The target is an IS30 family transposase from Bacillota.

Target sequence: MIERLREEFGHWEFDLVIGSKTKDDNVLLTMLERKTREFLMIPVANKEASTISNALMSLRNRYIEHFDEVFKTITTDNGSGFADLSQIESVAKTLVYYAYLYTSCEKGSVERHNGLIRRFIPKGKRIDQFSIQAIADVETWCNSFPQKISDYRTPDELFEEELDKIYQLDVA

Starting minibinder sequence: SLKKKIFELILKAIEGDKEAKKKLREIVKEKGLEYVFAVFIKEVRKKLEDIEDPKVRKAIENNLKSKAKVALFEVPANQ

This is the structural model for those sequences.
Amino acid sequence: MIERLREEFGHWEFDLVIGSKTKDDNVLLTMLERKTREFLMIPVANKEASTISNALMSLRNRYIEHFDEVFKTITTDNGSGFADLSQIESVAKTLVYYAYLYTSCEKGSVERHNGLIRRFIPKGKRIDQFSIQAIADVETWCNSFPQKISDYRTPDELFEEELDKIYQLDVA
Amino acid sequence: SLKKKIFELILKAIEGDKEAKKKLREIVKEKGLEYVFAVFIKEVRKKLEDIEDPKVRKAIENNLKSKAKVALFEVPANQ
Repeated sequence: MIERLREEFGHWEFDLVIGSKTKDDNVLLTMLERKTREFLMIPVANKEASTISNALMSLRNRYIEHFDEVFKTITTDNGSGFADLSQIESVAKTLVYYAYLYTSCEKGSVERHNGLIRRFIPKGKRIDQFSIQAIADVETWCNSFPQKISDYRTPDELFEEELDKIYQLDVA
Repeated sequence: SLKKKIFELILKAIEGDKEAKKKLREIVKEKGLEYVFAVFIKEVRKKLEDIEDPKVRKAIENNLKSKAKVALFEVPANQ
């Protein structure tokens, strides 16, 4: 198996998690950073391309001038919900890749994490039945697991170290 | 200091204080949401230093981390 970009920070896999498959349900935008395995979940109103693109623009505002350092690349599948995602390239240095040219192993990490959250957000249940707090609790839970491959450090610990470098924050 | 102000404002915002949320919007506009969140977590860790059991420290930290995410996501940001 080809060594991934897990040794360099800033390479993300994006996916969508569907609840009840009805048009009026929320959808979860899930994002996995390959080096730290930091996992983000954002509930969005639907899977329309403009909705997903707007969510990415809102995410960009979390990082402001550091967005390009945190999100160097984004890899997604060819789903219609990601059709407008490359518009970020017009306002940022971030590059978007569509996975039709890549093997399934490039998507394996986000697929594994999406499977983990099903313990709390069962398949077939509506996403809009879960409060914003419940979704944030699941996200925090995913990022608090010690990982064998990182000498039992957690995704949050690794991600926070990378952000500390980028933001040049003192550790008190 | 700004770091201690951020800590107090986020705790108040977690409790639903609308004036704290308003003040946080101005700081988030200037510093960015991820900076504000990172400062909060570092201040939380300082406050928890006197708790001997590391499992208890992590449980409290994770609870506050999760609640801060919700409080900060309610701060409007224009696109």

Every structure and every effect on binding described here was computed rather than measured in an experiment.

## Mutant 1: S66Q and K67L

With S66Q and K67L, the binder was predicted to bind more weakly than its parent, the starting design. On the binder's helix 4, S66 had hydrogen-bonded to target Q133 and D137, while K67 only grazed Q133. The mutant could not be placed reliably on the target, so its contacts offered no explanation, and the pair was dropped.

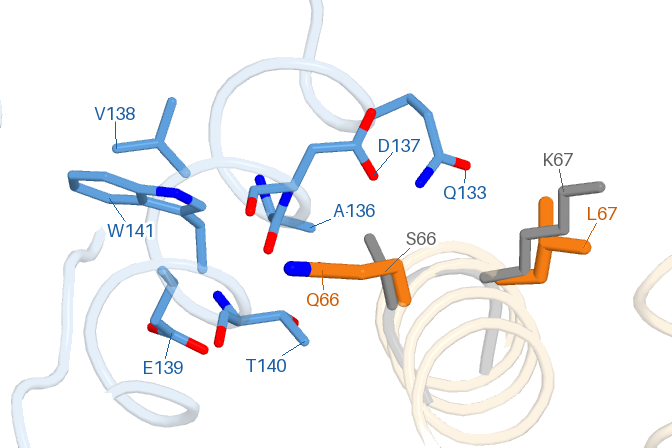
S66Q and K67L overlaid on the parent's pose near target Q133, D137 and T140, with old side chains in gray, new ones in orange and target residues in blue. Throughout, dashed lines are the polar contacts of just the one model drawn; a bond that most other predictions lack is treated as absent in the text.

## Mutant 2: L33A

The predicted effect of L33A was large and positive. Leucine and alanine at this helix 3 position both rested against target R62 and shared a backbone hydrogen bond with it, but neighboring binder E34 now also reached target L163. The smaller side chain may have let the helix settle more comfortably. This mutant became the parent.

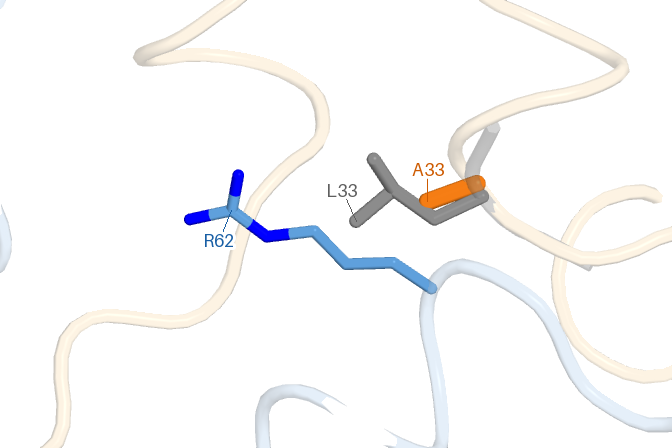
L33A beside target R62.

## Mutant 3: F73W and P76E

Combining F73W and P76E gave a binder predicted to bind more tightly. On helix 4, F73 had leaned on target R62, whereas the larger tryptophan lay against hydrophobic target I132. P76 had touched target I42 and A55, while E76 met R62 and formed a salt bridge with it.

Elsewhere, binder V39 gained contact with target L169, E34 lost target L163, and S66 lost a backbone hydrogen bond to target Q133. Either substitution could have driven the improvement, and both were carried forward.

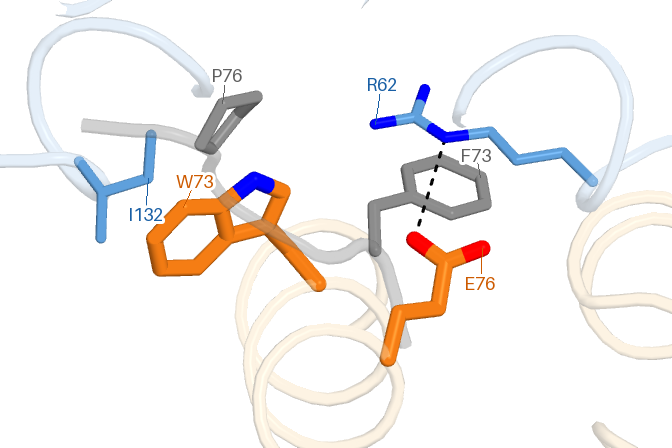
F73W and P76E with target R62 and I132, the old binder overlaid on the new pose.

## Mutant 4: K29Q and E30D

K29Q and E30D left predicted binding essentially unchanged. Both helix 2 positions only brushed target I64, before and after, so removing one charge and shortening an acidic side chain probably had little to disturb. The parent stayed.

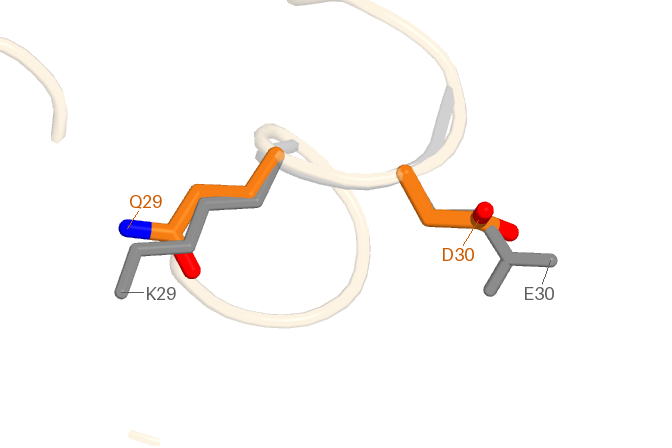
K29Q and E30D, with no target residue near enough to draw.

## Mutant 5: K58F and K65R

The mutant carrying K58F and K65R was predicted to bind more tightly. On helix 4, K65 had formed salt bridges with target D156 and E160. Arginine kept them and also packed against target T140 and D156, as its broad, flat charged group is well suited to do. K58 had skimmed target E157, and F58 found no lasting partner.

Binder E34 regained target L163 and W73 reached target E139, while binder E61 no longer sat near the like charge of target E160. Some packing by binder V39 and E76 was lost. The contacts point toward arginine, though it was not tested alone, and both substitutions entered the parent.

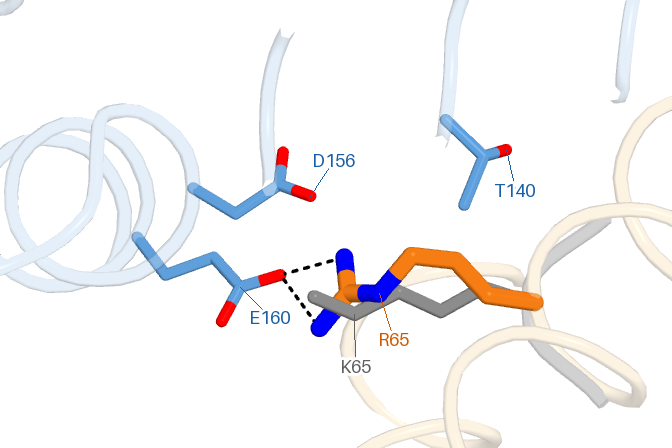
K65R with target T140, D156 and E160.

## Mutant 6: D50G and N63Y

Together, D50G and N63Y had a neutral predicted effect. Neither binder position, 50 in a loop or 63 on helix 4, held a steady target contact in either form. Binder S66 gained a hydrogen bond to the backbone of target A136, and K67 settled against target Q133, without evident benefit. Neither substitution was kept.

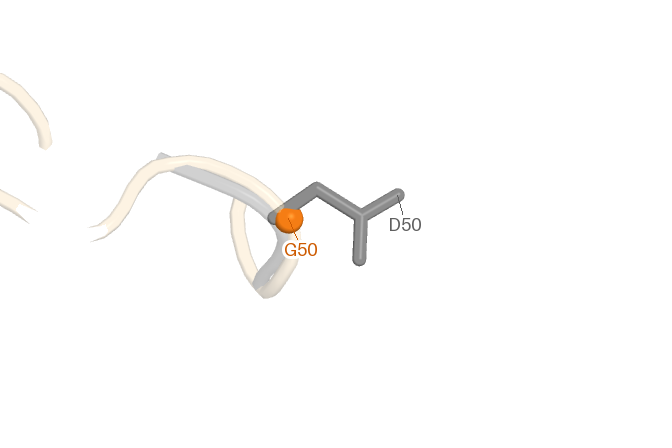
D50G, with no target residue within drawing distance.

## Mutant 7: K67L

On its own, K67L made little difference to predicted binding and was not adopted. Like lysine, leucine scarcely reached target Q133. Binder S66 traded its hydrogen bonds to target Q133 and the D137 backbone for one to T140, and K69 picked up target A136. This suggests that S66Q was the costly part of mutant 1, although the parent had changed since then.

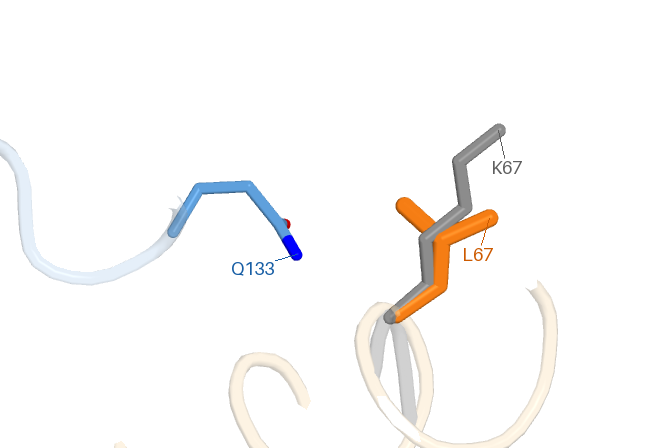
K67L next to target Q133.

## Mutant 8: R65N and S66H

R65N with S66H had a strongly negative predicted effect, and the pair was discarded. No dependable bound arrangement emerged, leaving only the parent's contacts as a guide. Short, neutral asparagine could not have replaced the salt bridges to target D156 and E160, and histidine may have fitted poorly where serine had bonded to target Q133 and D137.

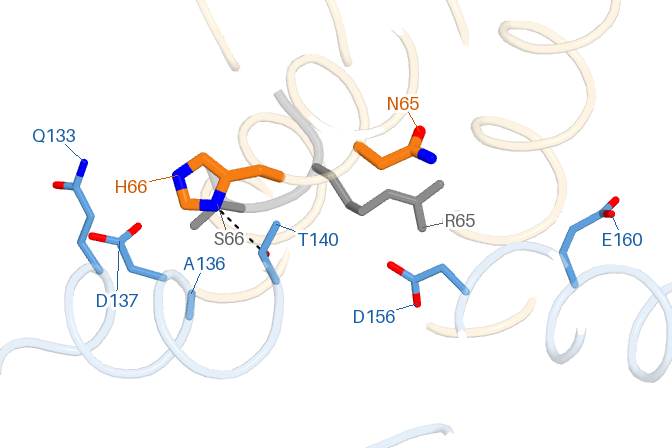
R65N and S66H among target Q133, D137, T140, D156 and E160.

## Mutant 9: S66E and V70T

After S66E and V70T, the binder was predicted to bind far more weakly. It took a different pose, in which neither position kept a stable contact. S66 lost its hydrogen bonds, and position 70 its packing against target I132 and Q133. Glutamate may have been repelled by target D137, and threonine's hydroxyl may have suited I132 less than valine's methyl. The parent was retained.

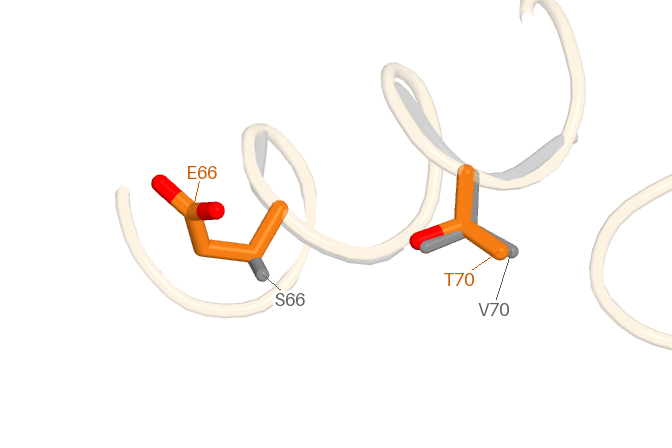
S66E and V70T, with the old binder overlaid on the new pose and no target residue close enough to show.

## Mutant 10: K31A and N62V

Predicted binding held about level with K31A and N62V, so neither was carried forward. Binder position 31 remained at the fringe of target I64. N62 had packed against target T140, whereas valine only skirted T140 and S144. Binder S66 now packed against T140, perhaps making up the difference.

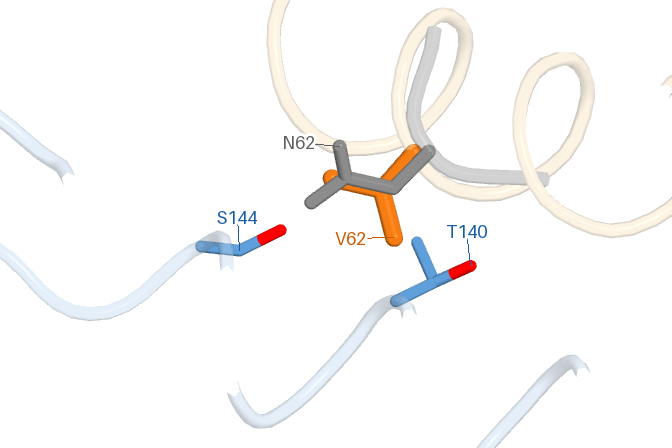
N62V near target T140 and S144.

## Mutant 11: G32T and S66V

G32T and S66V produced a mutant predicted to bind much more weakly, and it was set aside. Its position on the target was uncertain. In the parent, loop residue G32 lay just within reach of target N61, R62 and I64, and threonine may have crowded or strained that turn. Valine also lacked the hydroxyl that S66 offered to target Q133 and D137, but this pair alone could not show which change mattered.

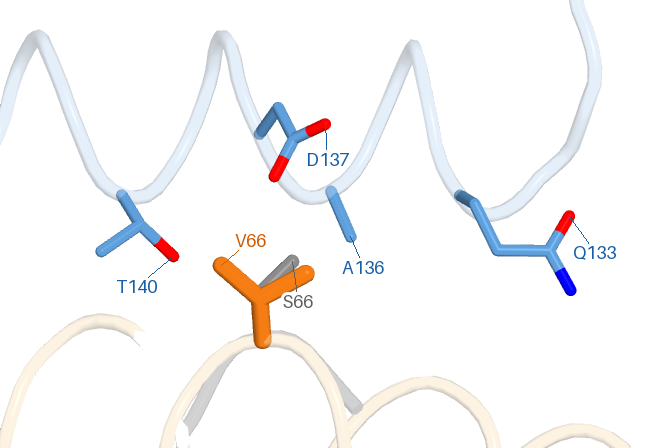
S66V with target Q133, A136, D137 and T140.

## Mutant 12: W73D and E76V

For W73D plus E76V, the predicted effect was sharply negative. W73 had covered target I132, A136 and E139, and E76 had paired with target R62. The binder shifted pose, and neither replacement engaged the target consistently. Aspartate offered little nonpolar surface and may have been repelled by E139, while valine had no charge for R62. Both were rejected.

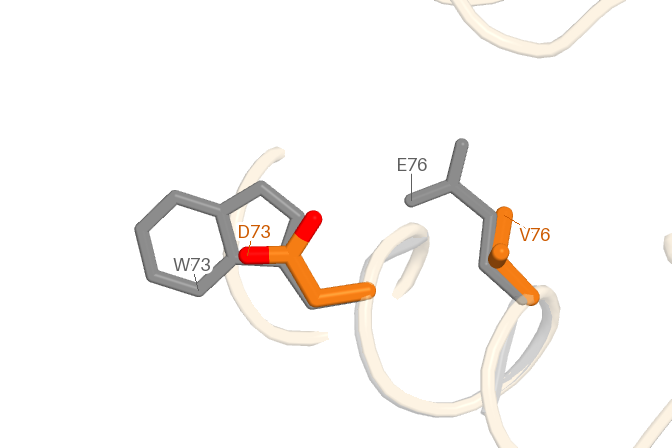
W73D and E76V, with the old binder overlaid on the new pose and no target residue near enough to appear.

## Mutant 13: E34V and S66V

A binder with E34V and S66V was predicted to bind about as tightly as the parent, which stayed in place. V34 kept the backbone hydrogen bond to target R62 and the packing against target R62, Y63 and L163, and added Y167. V66 replaced serine's hydrogen bonds with packing against target A136, D137 and T140.

Valine was thus tolerated at position 66, at least here. That casts suspicion on G32T in mutant 11, although a gain from E34V could have masked a cost of S66V.

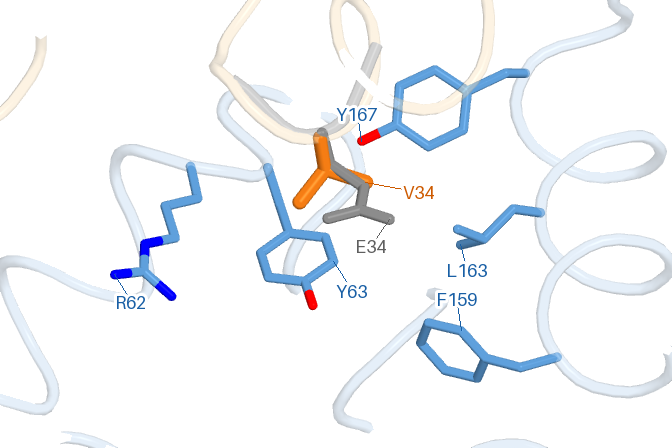
E34V with target R62, Y63, F159, L163 and Y167.

## Mutant 14: K3Q and R65A

K3Q and R65A were predicted to make the binder bind far more weakly, and were not kept. Position 3, on helix 1, had no persistent target contact either way. A65 lost all of arginine's contacts, including the salt bridges to target D156 and E160, and a new hydrogen bond from binder N62 to target S144 did not compensate. Losing the arginine was the likely cause.

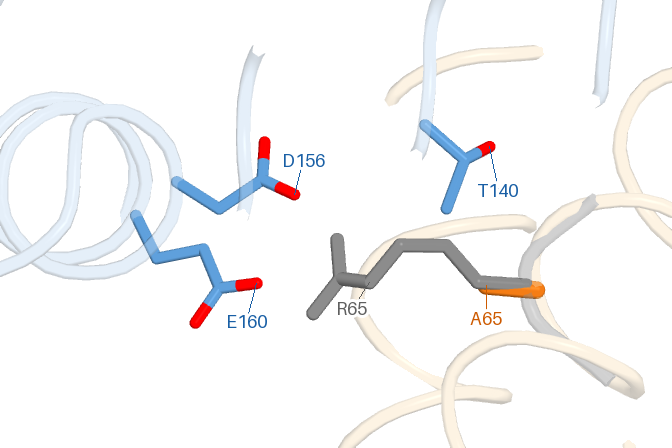
R65A with target T140, D156 and E160.

## Mutant 15: K29R and N62S

The predicted effect of K29R with N62S was negligible. Arginine, like lysine, hardly met target I64, and serine loosened the contact that N62 had made with target T140. As in mutant 10, that contact appeared dispensable. The parent was unchanged.

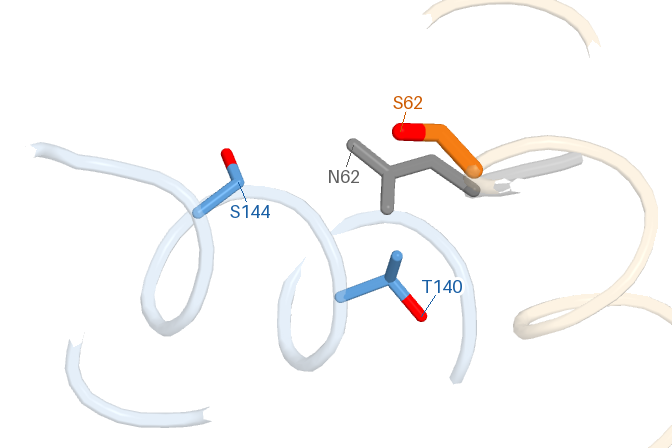
N62S near target T140 and S144.

## Mutant 16: E76I

The single mutant E76I was predicted to bind more weakly and was dropped. Isoleucine gave up the salt bridge to target R62 for a glancing contact. Binder W73 gained packing against R62, while E34 lost target L163. The result suggests that the negative charge at position 76 was useful in itself.

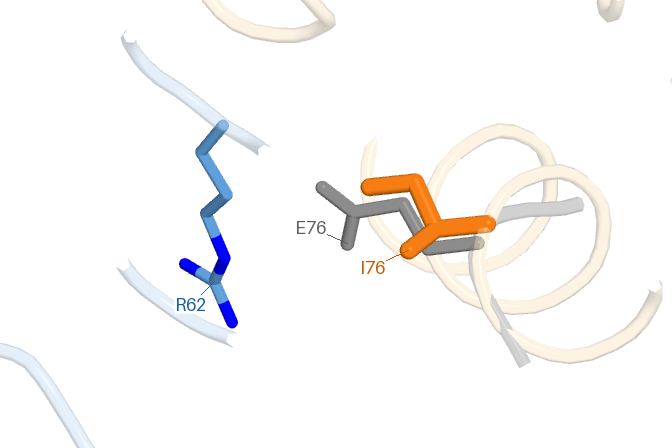
E76I beside target R62.

## The resulting design

The best design was mutant 5, carrying L33A, K58F, K65R, F73W and P76E. It was predicted to bind far more tightly than the start, with a confidently modelled interface.

Final sequence: SLKKKIFELILKAIEGDKEAKKKLREIVKEKGAEYVFAVFIKEVRKKLEDIEDPKVRFAIENNLRSKAKVALWEVEANQ

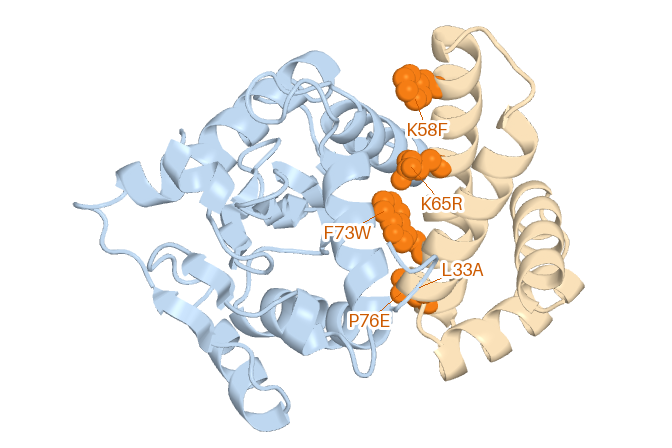
The final complex, with the target in pale blue, the binder in pale orange and side chains that differ from the start as orange spheres.

## What this target wants from a binder

The predictions favor a binder whose helices 3 and 4 present long, positive side chains to the target's acidic residues. The best-supported case is R65 facing target D156 and E160. Binder K42 paired with target D164 and D170, R45 with E160, and K69 with E139, though these were never varied. Target R62 calls for the opposite charge, supplied by glutamate at binder position 76.

For packing, the favored design sets W73 against target I132, A136 and E139, V70 against I132 and Q133, and Y35 against Y167 and L169. Binder positions 33 and 34 hold target R62 through backbone hydrogen bonds, with alanine strongly preferred to leucine at 33. Serine is the safest choice at 66, where valine was tolerated alongside E34V.

The predictions argue against short, neutral residues at 65 and hydrophobic replacements at 76. Glutamine, histidine or glutamate at 66, aspartate at 73, and threonine at 32 or 70 also look risky, although each was tested only in a pair. The substitutions tried at binder positions 29 to 31, 50, 62, 63 and 67 offered no predicted gain.